The starting design is an 89-residue minibinder that lays three helices against the alpha subunit of acetyl/propionyl-CoA carboxylase from Eubacteriales. All structures and binding outcomes described here come from computation, not from measurement.

Target sequence: MKRYNITVNGTAYDVTVEETDGSAAPVAAPAAAPAPKKAAAPAAPAGTQGGVKINAPMPGTIVDVKLAVGAKVTNGTVIAVLEAMKMENDVVASCDGTIASINVTKGQSVETGTLIATINA

Starting design: SPMVDGMKEIMADVRKQVLAMAKSDKELKTIAMIALMLNKKEMKRQGFSPRMQKKLMKEFVMVLVYNFNLKHGSKVKPEEIDVDKVPDN

Predicted complex (target, then binder):
């Protein structure tokens, strides 16, 4: 038995749960989402595209690009910062290597899978 | 919209609390379901449509799972937290 306290909009909830191993089946549903954001055209790559691709993990807006072509990185080095759901999300290198290309600019709107950068491992 | 932006801020605070509490993949899934139930209750109170509730819950899970994986080195998939299984009350 585990107990959690979570505050939602100033109201505290004290929740007690039993441990469970349940899993859920997927359910498909149609969704329409009006998106007033205007997607900017992808920036032309700076550099030559490398073998390891770093893609946007979610839709959002690029608020900072921290590295340039030729920068050395390790697994976990922050390349760019993406804003989504009122939270800044670090976009990090997935491997050690050297930045081969940067494919986004500050202020650019991206979707899941948009190429952010490439790395020569 | 100001109403949607306000709810996103509420959900961002809840997400921070979940990230602080969850220390394992299993614990993340348990606490995330609790957080979704509470977020859904708040969205119903504020008058959000079921379609918007589902949209915001899916986005909550996407951001939550991404940051949990980054913090803990985990590989949880957003689909493992099923927003359609959150009770409708």
């Amino acid at each position: 038995m585990k107990r959690y306290n979570i505050t939602v909009n100033g109201t505290a909830y004290d929740v007690t749960v039993e441990e469970t191993d349940g899993s859920a089946a997927p359910v498909a549903a149609p969704a329409a989402a009006p998106a007033p954001k205007k997607a900017a055209a992808p920036a032309a790559p700076a550099g030559t595209q490398g073998g390891v691709k770093i893609n946007a993990p979610m839709p959002g807006t690029i608020v900072d690009v921290k590295l340039a072509v030729g920068a050395k990185v390790t697994n976990g080095t922050v390349i760019a910062v993406l804003e989504a759901m009122k939270m800044e999300n670090d976009v990090v290198a997935s491997c050690d290597g050297t930045i081969a290309s940067i494919n986004v600019t500050k202020g650019q709107s991206v979707e899941t899978g948009t190429l952010i950068a490439t790395i020569n491992a | 919209s100001p109403m949607v932006d306000g709810m996103k801020e509420i959900m961002a605070d809840v997400r921070k609390q979940v990230l602080a509490m969850a220390k394992s993949d299993k614990e993340l899934k348990t606490i995330a379901m609790i957080a979704l139930m509470l977020n859904k209750k708040e969205m119903k109170r504020q008058g959000f449509s079921p379609r918007m509730q589902k949209k915001l819950m899916k986005e909550f899970v996407m951001v939550l799972v991404y940051n949990f994986n980054l913090k803990h080195g985990s590989k949880v998939k957003p689909e493992e937290i099923d927003v359609d299984k959150v009770p409708d009350n």

The binder meets two regions of the target. Helix 2 lies along the strands near the target's N-terminus, including Tyr4, Ile6, Val8 and Tyr13. Helix 3 covers the target's Pro57–Pro59 loop and much of the stretch from Ala84 to Val92. Helix 1 reaches both regions. Each design is made from the best design so far and compared with it.

The first design carries L38A/K55L/D82N. Binder Leu38, in helix 2, rests against the target's Ile6, Val8 and Tyr13, while Lys55 in helix 3 and Asp82 in a loop make no lasting contact with the target. Binding-wise, the variant is predicted to be severely impaired, and it is set aside. It has no reliable placement on the target. Alanine probably leaves a gap over a hydrophobic patch, although the other two edits may contribute.

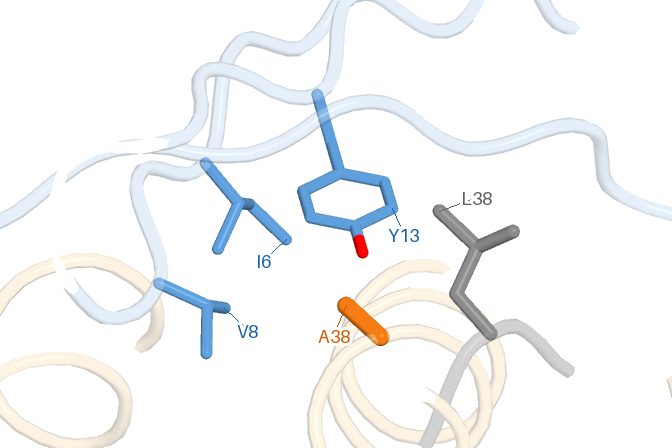
L38A beside target Ile6, Val8 and Tyr13, with the old side chain in gray, the new one in orange and target residues in blue, as in all close-ups. Throughout, dashed lines are the polar contacts of just the one model drawn; the discussion ignores those that don't recur across predictions.

The next design combines E27L/E59D/Y66L. Binder Glu27, in helix 2, forms a salt bridge with target Lys2. In helix 3, Glu59 touches target Met85, and Tyr66 lies against the target's Pro57, Met58, Asn89 and Asp90, hydrogen bonding to the Asp90 backbone. Compared with the starting design, these edits produce looser predicted binding and are dropped. The binding mode becomes uncertain. Leucine can supply neither the salt bridge nor the hydrogen bond, but the effects of the three edits cannot be separated.

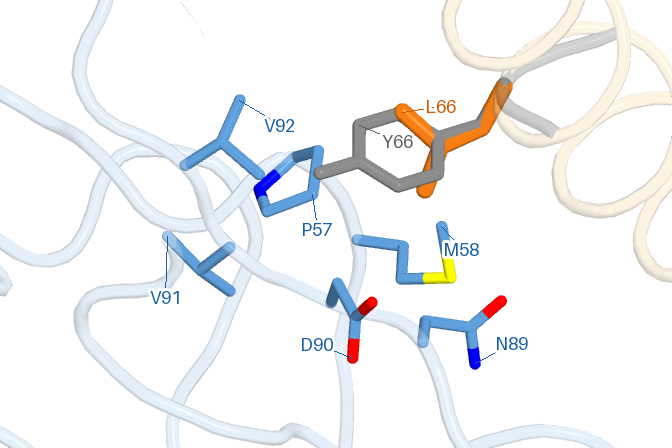
Y66L, overlaid on the earlier design's pose, near target Pro57, Met58 and Asn89 through Val92.

V63P changes a helix 3 valine that sits against the target's Met58, Ala84 and Met85. When it is applied, binding is expected to weaken, so valine stays. No dependable complex emerges. Proline lacks the backbone NH needed for helical hydrogen bonding and probably distorts the helix where it meets the target.

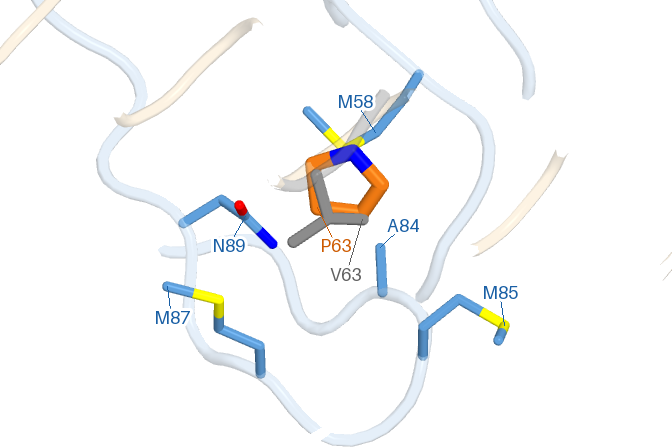
V63P with target Met58, Ala84, Met85, Met87 and Asn89.

D5E/K26H/L38W/Y66W alters all three helices. Binder Asp5 touches target Lys86, binder Lys26 forms a salt bridge with target Asp21, and Leu38 and Tyr66 hold the contacts already described. The variant's affinity is estimated to be far lower than that of the starting design, and it is discarded. Its position on the target is unresolved. Crowding by either tryptophan or loss of the salt bridge could be responsible.

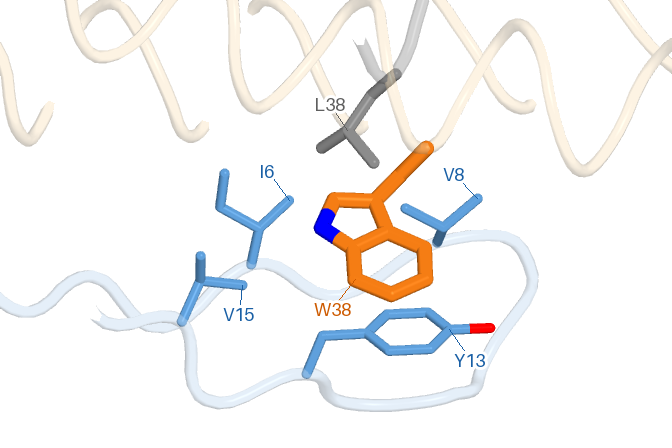
L38W, one of this design's edits, with target Ile6, Val8, Tyr13 and Val15.

L38W is then made alone, again replacing the leucine over target Ile6, Val8 and Tyr13. Predicted binding is essentially unchanged, and the edit is not adopted. Trp38 keeps only the contact with Tyr13. Binder Ile34 also loses the target's Tyr4 and Val17, and binder Glu42 no longer packs against target Asn9. The large ring may make up for these losses with its own hydrophobic surface. By itself, L38W does not account for the previous design's decline.

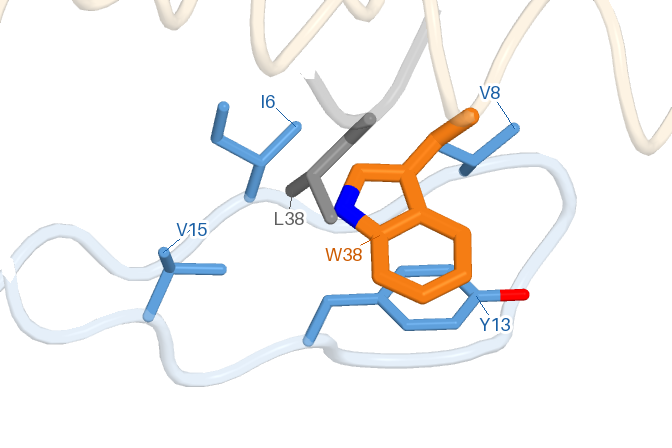
L38W as a single edit, with target Ile6, Val8, Tyr13 and Val15.

K54T replaces a helix 3 lysine that has no persistent contact with the target. Compared with the starting design, it produces equivalent predicted binding and is left out. Thr54 also stays clear of the target, which probably explains the indifference. Binder Val63 gains a contact with target Met87, to no evident benefit.

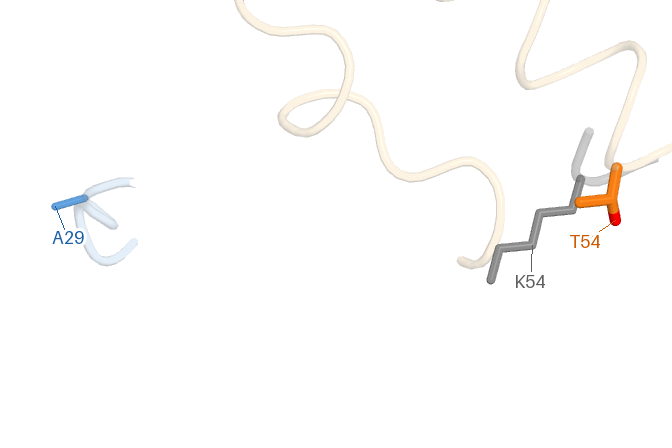
K54T with target Ala29.

Y66Q replaces the binder tyrosine that lies on the target's Pro57 and Met58 and bonds to its Asp90 backbone. With this edit, the hold on the target is expected to weaken, and tyrosine is retained. The variant cannot be placed with confidence. Glutamine can form hydrogen bonds, but it probably lacks the reach and flat surface that the site accommodates.

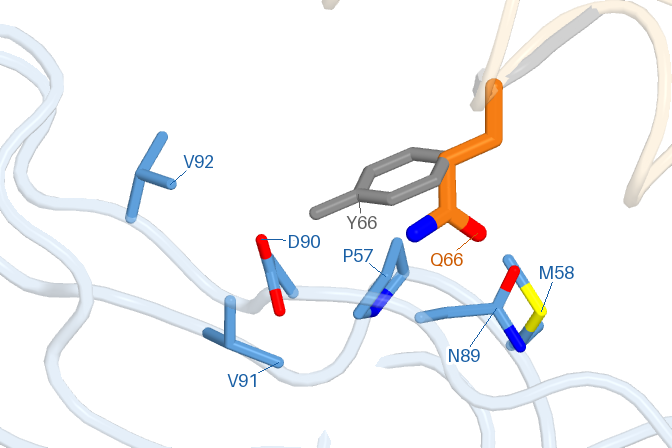
Y66Q, overlaid on the earlier design's pose, near target Pro57, Met58 and Asn89 through Val92.

Q46M changes a helix 2 glutamine that only grazes target Asn9. The variant's affinity is estimated to be close to that of the starting design, which remains the best design so far. Met46 finds no stable partner on the target, so a hydrophobic side chain appears to have little to bury at this edge.

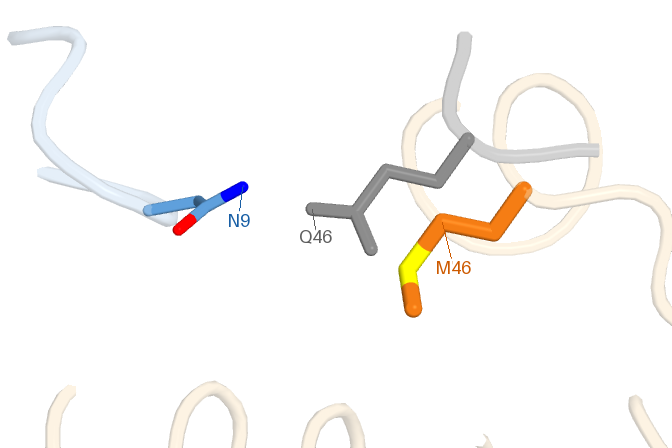
Q46M with target Asn9.

A12F/K54V/M62K follows. Binder Ala12, in helix 1, brushes the target's Met85 and Lys86. Lys54 is free of the target, and Met62, in helix 3, lies against the target's Met58 and Pro59. Predicted binding is impaired, and the edits are not kept. No clear docking arrangement is found. Phenylalanine may crowd the target's loop, or lysine may bring a charge onto a nonpolar surface, but neither is tested alone.

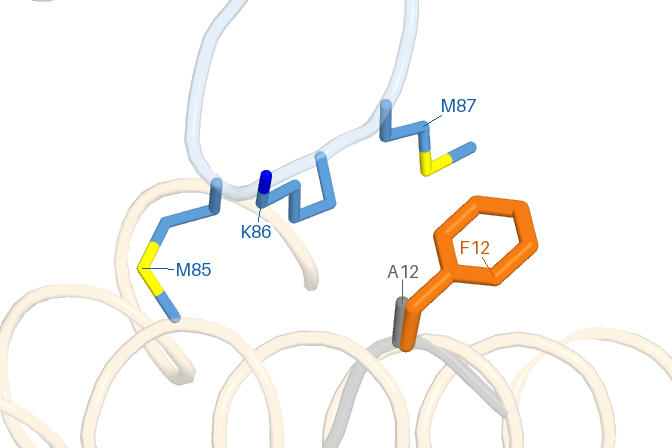
A12F, overlaid on the earlier design's pose, near target Met85, Lys86 and Met87.

L56N replaces a helix 3 leucine in marginal contact with target Met85. Relative to the starting design, it gives looser modelled binding and is dropped. The orientation of the binder becomes uncertain. So faint a contact does not explain the result. Leucine may instead support the binder's own fold, which the polar, less helix-favoring asparagine would do poorly.

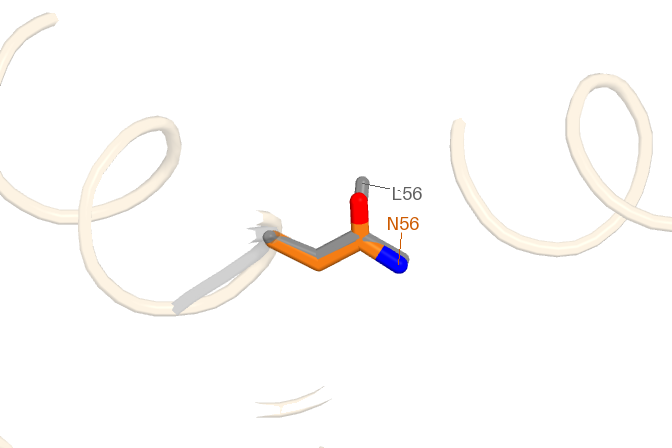
L56N, overlaid on the earlier design's pose, with no target residue close enough to be drawn.

R15E/E27K/Q46K changes the charge at three positions. Binder Arg15, in helix 1, hydrogen bonds to the backbone of target Met85 and rests on Met87. Binder Glu27 pairs with target Lys2, and Gln46 skims target Asn9. When these edits are applied, binding is expected to strengthen, and the variant becomes the best design so far. Glu15 keeps the Met87 contact without the hydrogen bond, Lys27 places a positive charge near Lys2, and Lys46 still only skims Asn9. Binder Ala12 gains target Met87, while binder Glu9 loses target Lys86. These contacts do not readily explain the gain, and no single edit can be credited.

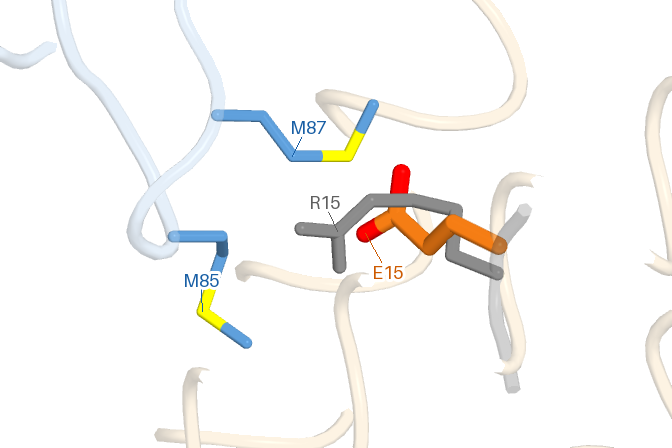
R15E with target Met85 and Met87.

V63P is now made in this background, again replacing the valine against target Met58, Ala84 and Met85. The variant's affinity is estimated to be far lower than that of the best design so far, and it is rejected. Once more there is no trustworthy pose, consistent with proline disrupting helix 3 in either background.

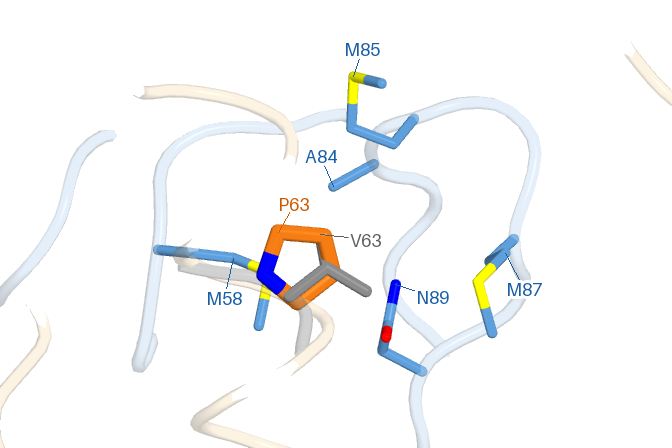
V63P, overlaid on the earlier design's pose, near target Met58, Ala84, Met85, Met87 and Asn89.

Y66A shortens binder Tyr66, which in the current design contacts the target's Pro57 and Met58 and still bonds to the Asp90 backbone. Predicted binding is greatly impaired, so the edit is not carried forward. The binder has no well-defined position. A methyl group offers neither the ring surface nor the hydroxyl, and either loss could matter.

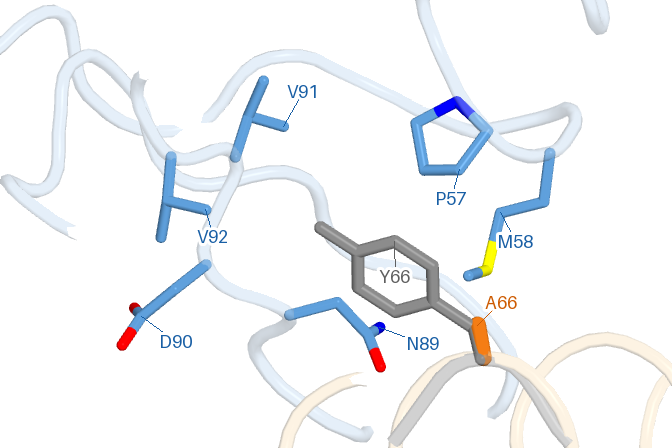
Y66A, overlaid on the earlier design's pose, near target Pro57, Met58 and Asn89 through Val92.

Y66F removes only the hydroxyl from the same tyrosine. Compared with the best design so far, it produces much looser predicted binding, and Tyr66 stays. The complex is again uncertain. Since the ring is preserved, the result points to the hydrogen bond with the target's Asp90 backbone. Together with Y66Q and Y66A, it suggests that the site needs a donor held at the end of a rigid ring.

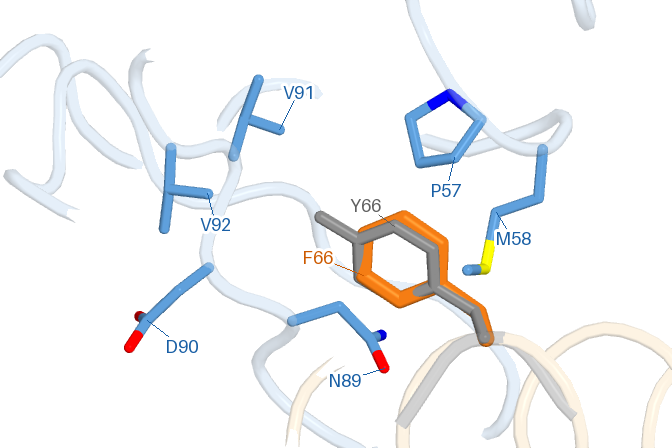
Y66F, overlaid on the earlier design's pose, near target Pro57, Met58 and Asn89 through Val92.

K27E restores the original residue at binder position 27, where lysine sits close to target Lys2. With this edit, binding is expected to strengthen, and the variant becomes the best design so far. Glu27 re-forms the salt bridge with Lys2, presumably exchanging repulsion for attraction. The earlier gain from R15E/E27K/Q46K therefore seems to arise despite E27K, from one or both of the other edits, which are retained.

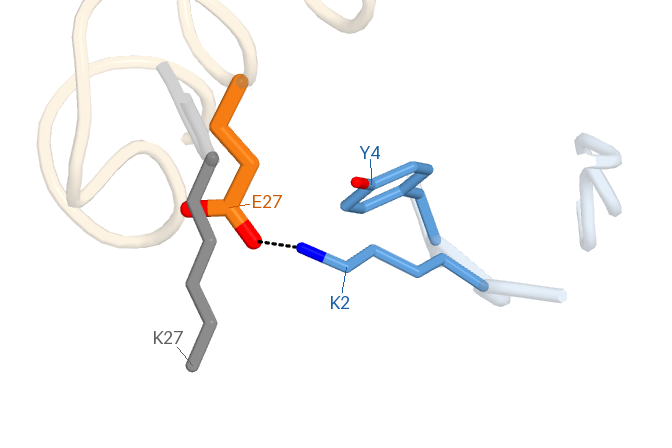
K27E with target Lys2 and Tyr4.

E15I replaces the binder glutamate that lies against target Met87. The variant's affinity is estimated to be higher than that of the best design so far, and the edit is carried forward. Ile15 keeps the Met87 contact, and binder Val63 now reaches Met87 as well. A nonpolar side chain probably suits this methionine better than a charged one, which is costly to shield from water.

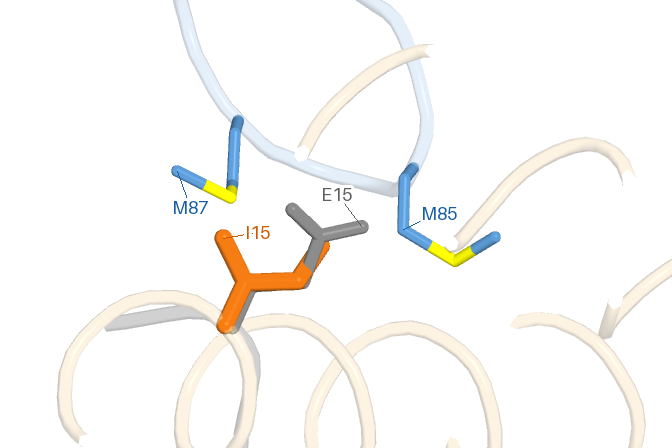
E15I with target Met85 and Met87.

E9Y/V14S/E59L/F60V modifies helices 1 and 3. In the current design, binder Glu9 again touches target Lys86, and binder Val14 rests on target Val8. Binder Glu59 lies against target Met85, which Phe60 only brushes. Predicted binding is improved, and all four edits are kept. Tyr9 lies along Lys86, Leu59 contacts Met85, Val60 stays marginal to Met85, and Ser14 only grazes the target's Thr7 and Val8. Binder Ile15 gains Met85, while the binder's Ile10, Met21 and Thr30 lose the target's Val8, Ile6 and Val17, respectively. More hydrophobic cover around Met85 may outweigh the looser fit on the strands, but no edit is isolated.

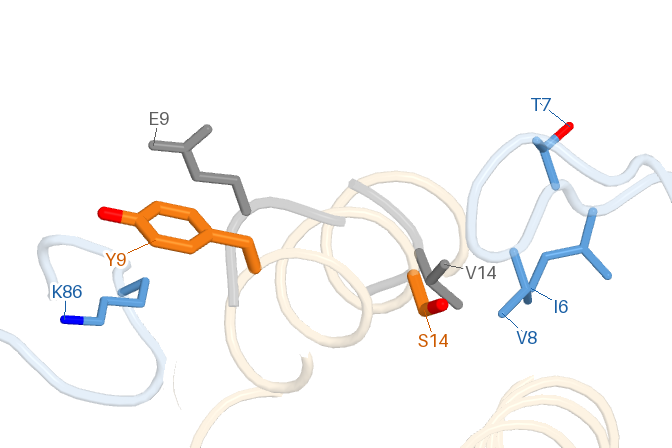
V14S and E9Y with target Ile6, Thr7, Val8 and Lys86.

This design is the best overall. It differs from the start by E9Y/V14S/R15I/Q46K/E59L/F60V, is predicted to bind far better, and has a confidently modelled interface.

Final design: SPMVDGMKYIMADSIKQVLAMAKSDKELKTIAMIALMLNKKEMKRKGFSPRMQKKLMKLVVMVLVYNFNLKHGSKVKPEEIDVDKVPDN

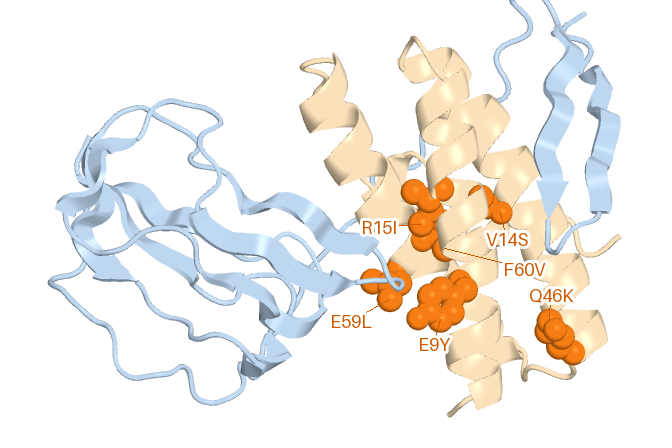
The final complex, with the target in pale blue, the binder in pale orange and side chains that differ from the start as orange spheres.

For this target, the predictions favor nonpolar cover of Met58, Met85 and Met87, supported by well-placed polar contacts. The binder's Ile15, Leu59, Met62 and Val63 supply much of that cover, with single-edit support for isoleucine over glutamate at position 15. Binder position 66 calls for tyrosine, whose ring meets target Pro57 and Met58 and whose hydroxyl can bond to the Asp90 backbone. Position 27 favors an acidic side chain opposite target Lys2. On the target's N-terminal strands, binder Ile31, Ile34 and Leu38 provide hydrophobic contact, and position 38 also tolerates tryptophan.

The final model also has a salt bridge from binder Asp5 to target Lys86, and hydrogen bonds from binder Gln17, Glu42 and Asn67 to the target's Thr7 backbone, Asn9 and Asn89, respectively, although none is tested alone. The predictions argue against proline at binder position 63, asparagine at 56, a positive charge at 27, and replacing Tyr66, even with phenylalanine.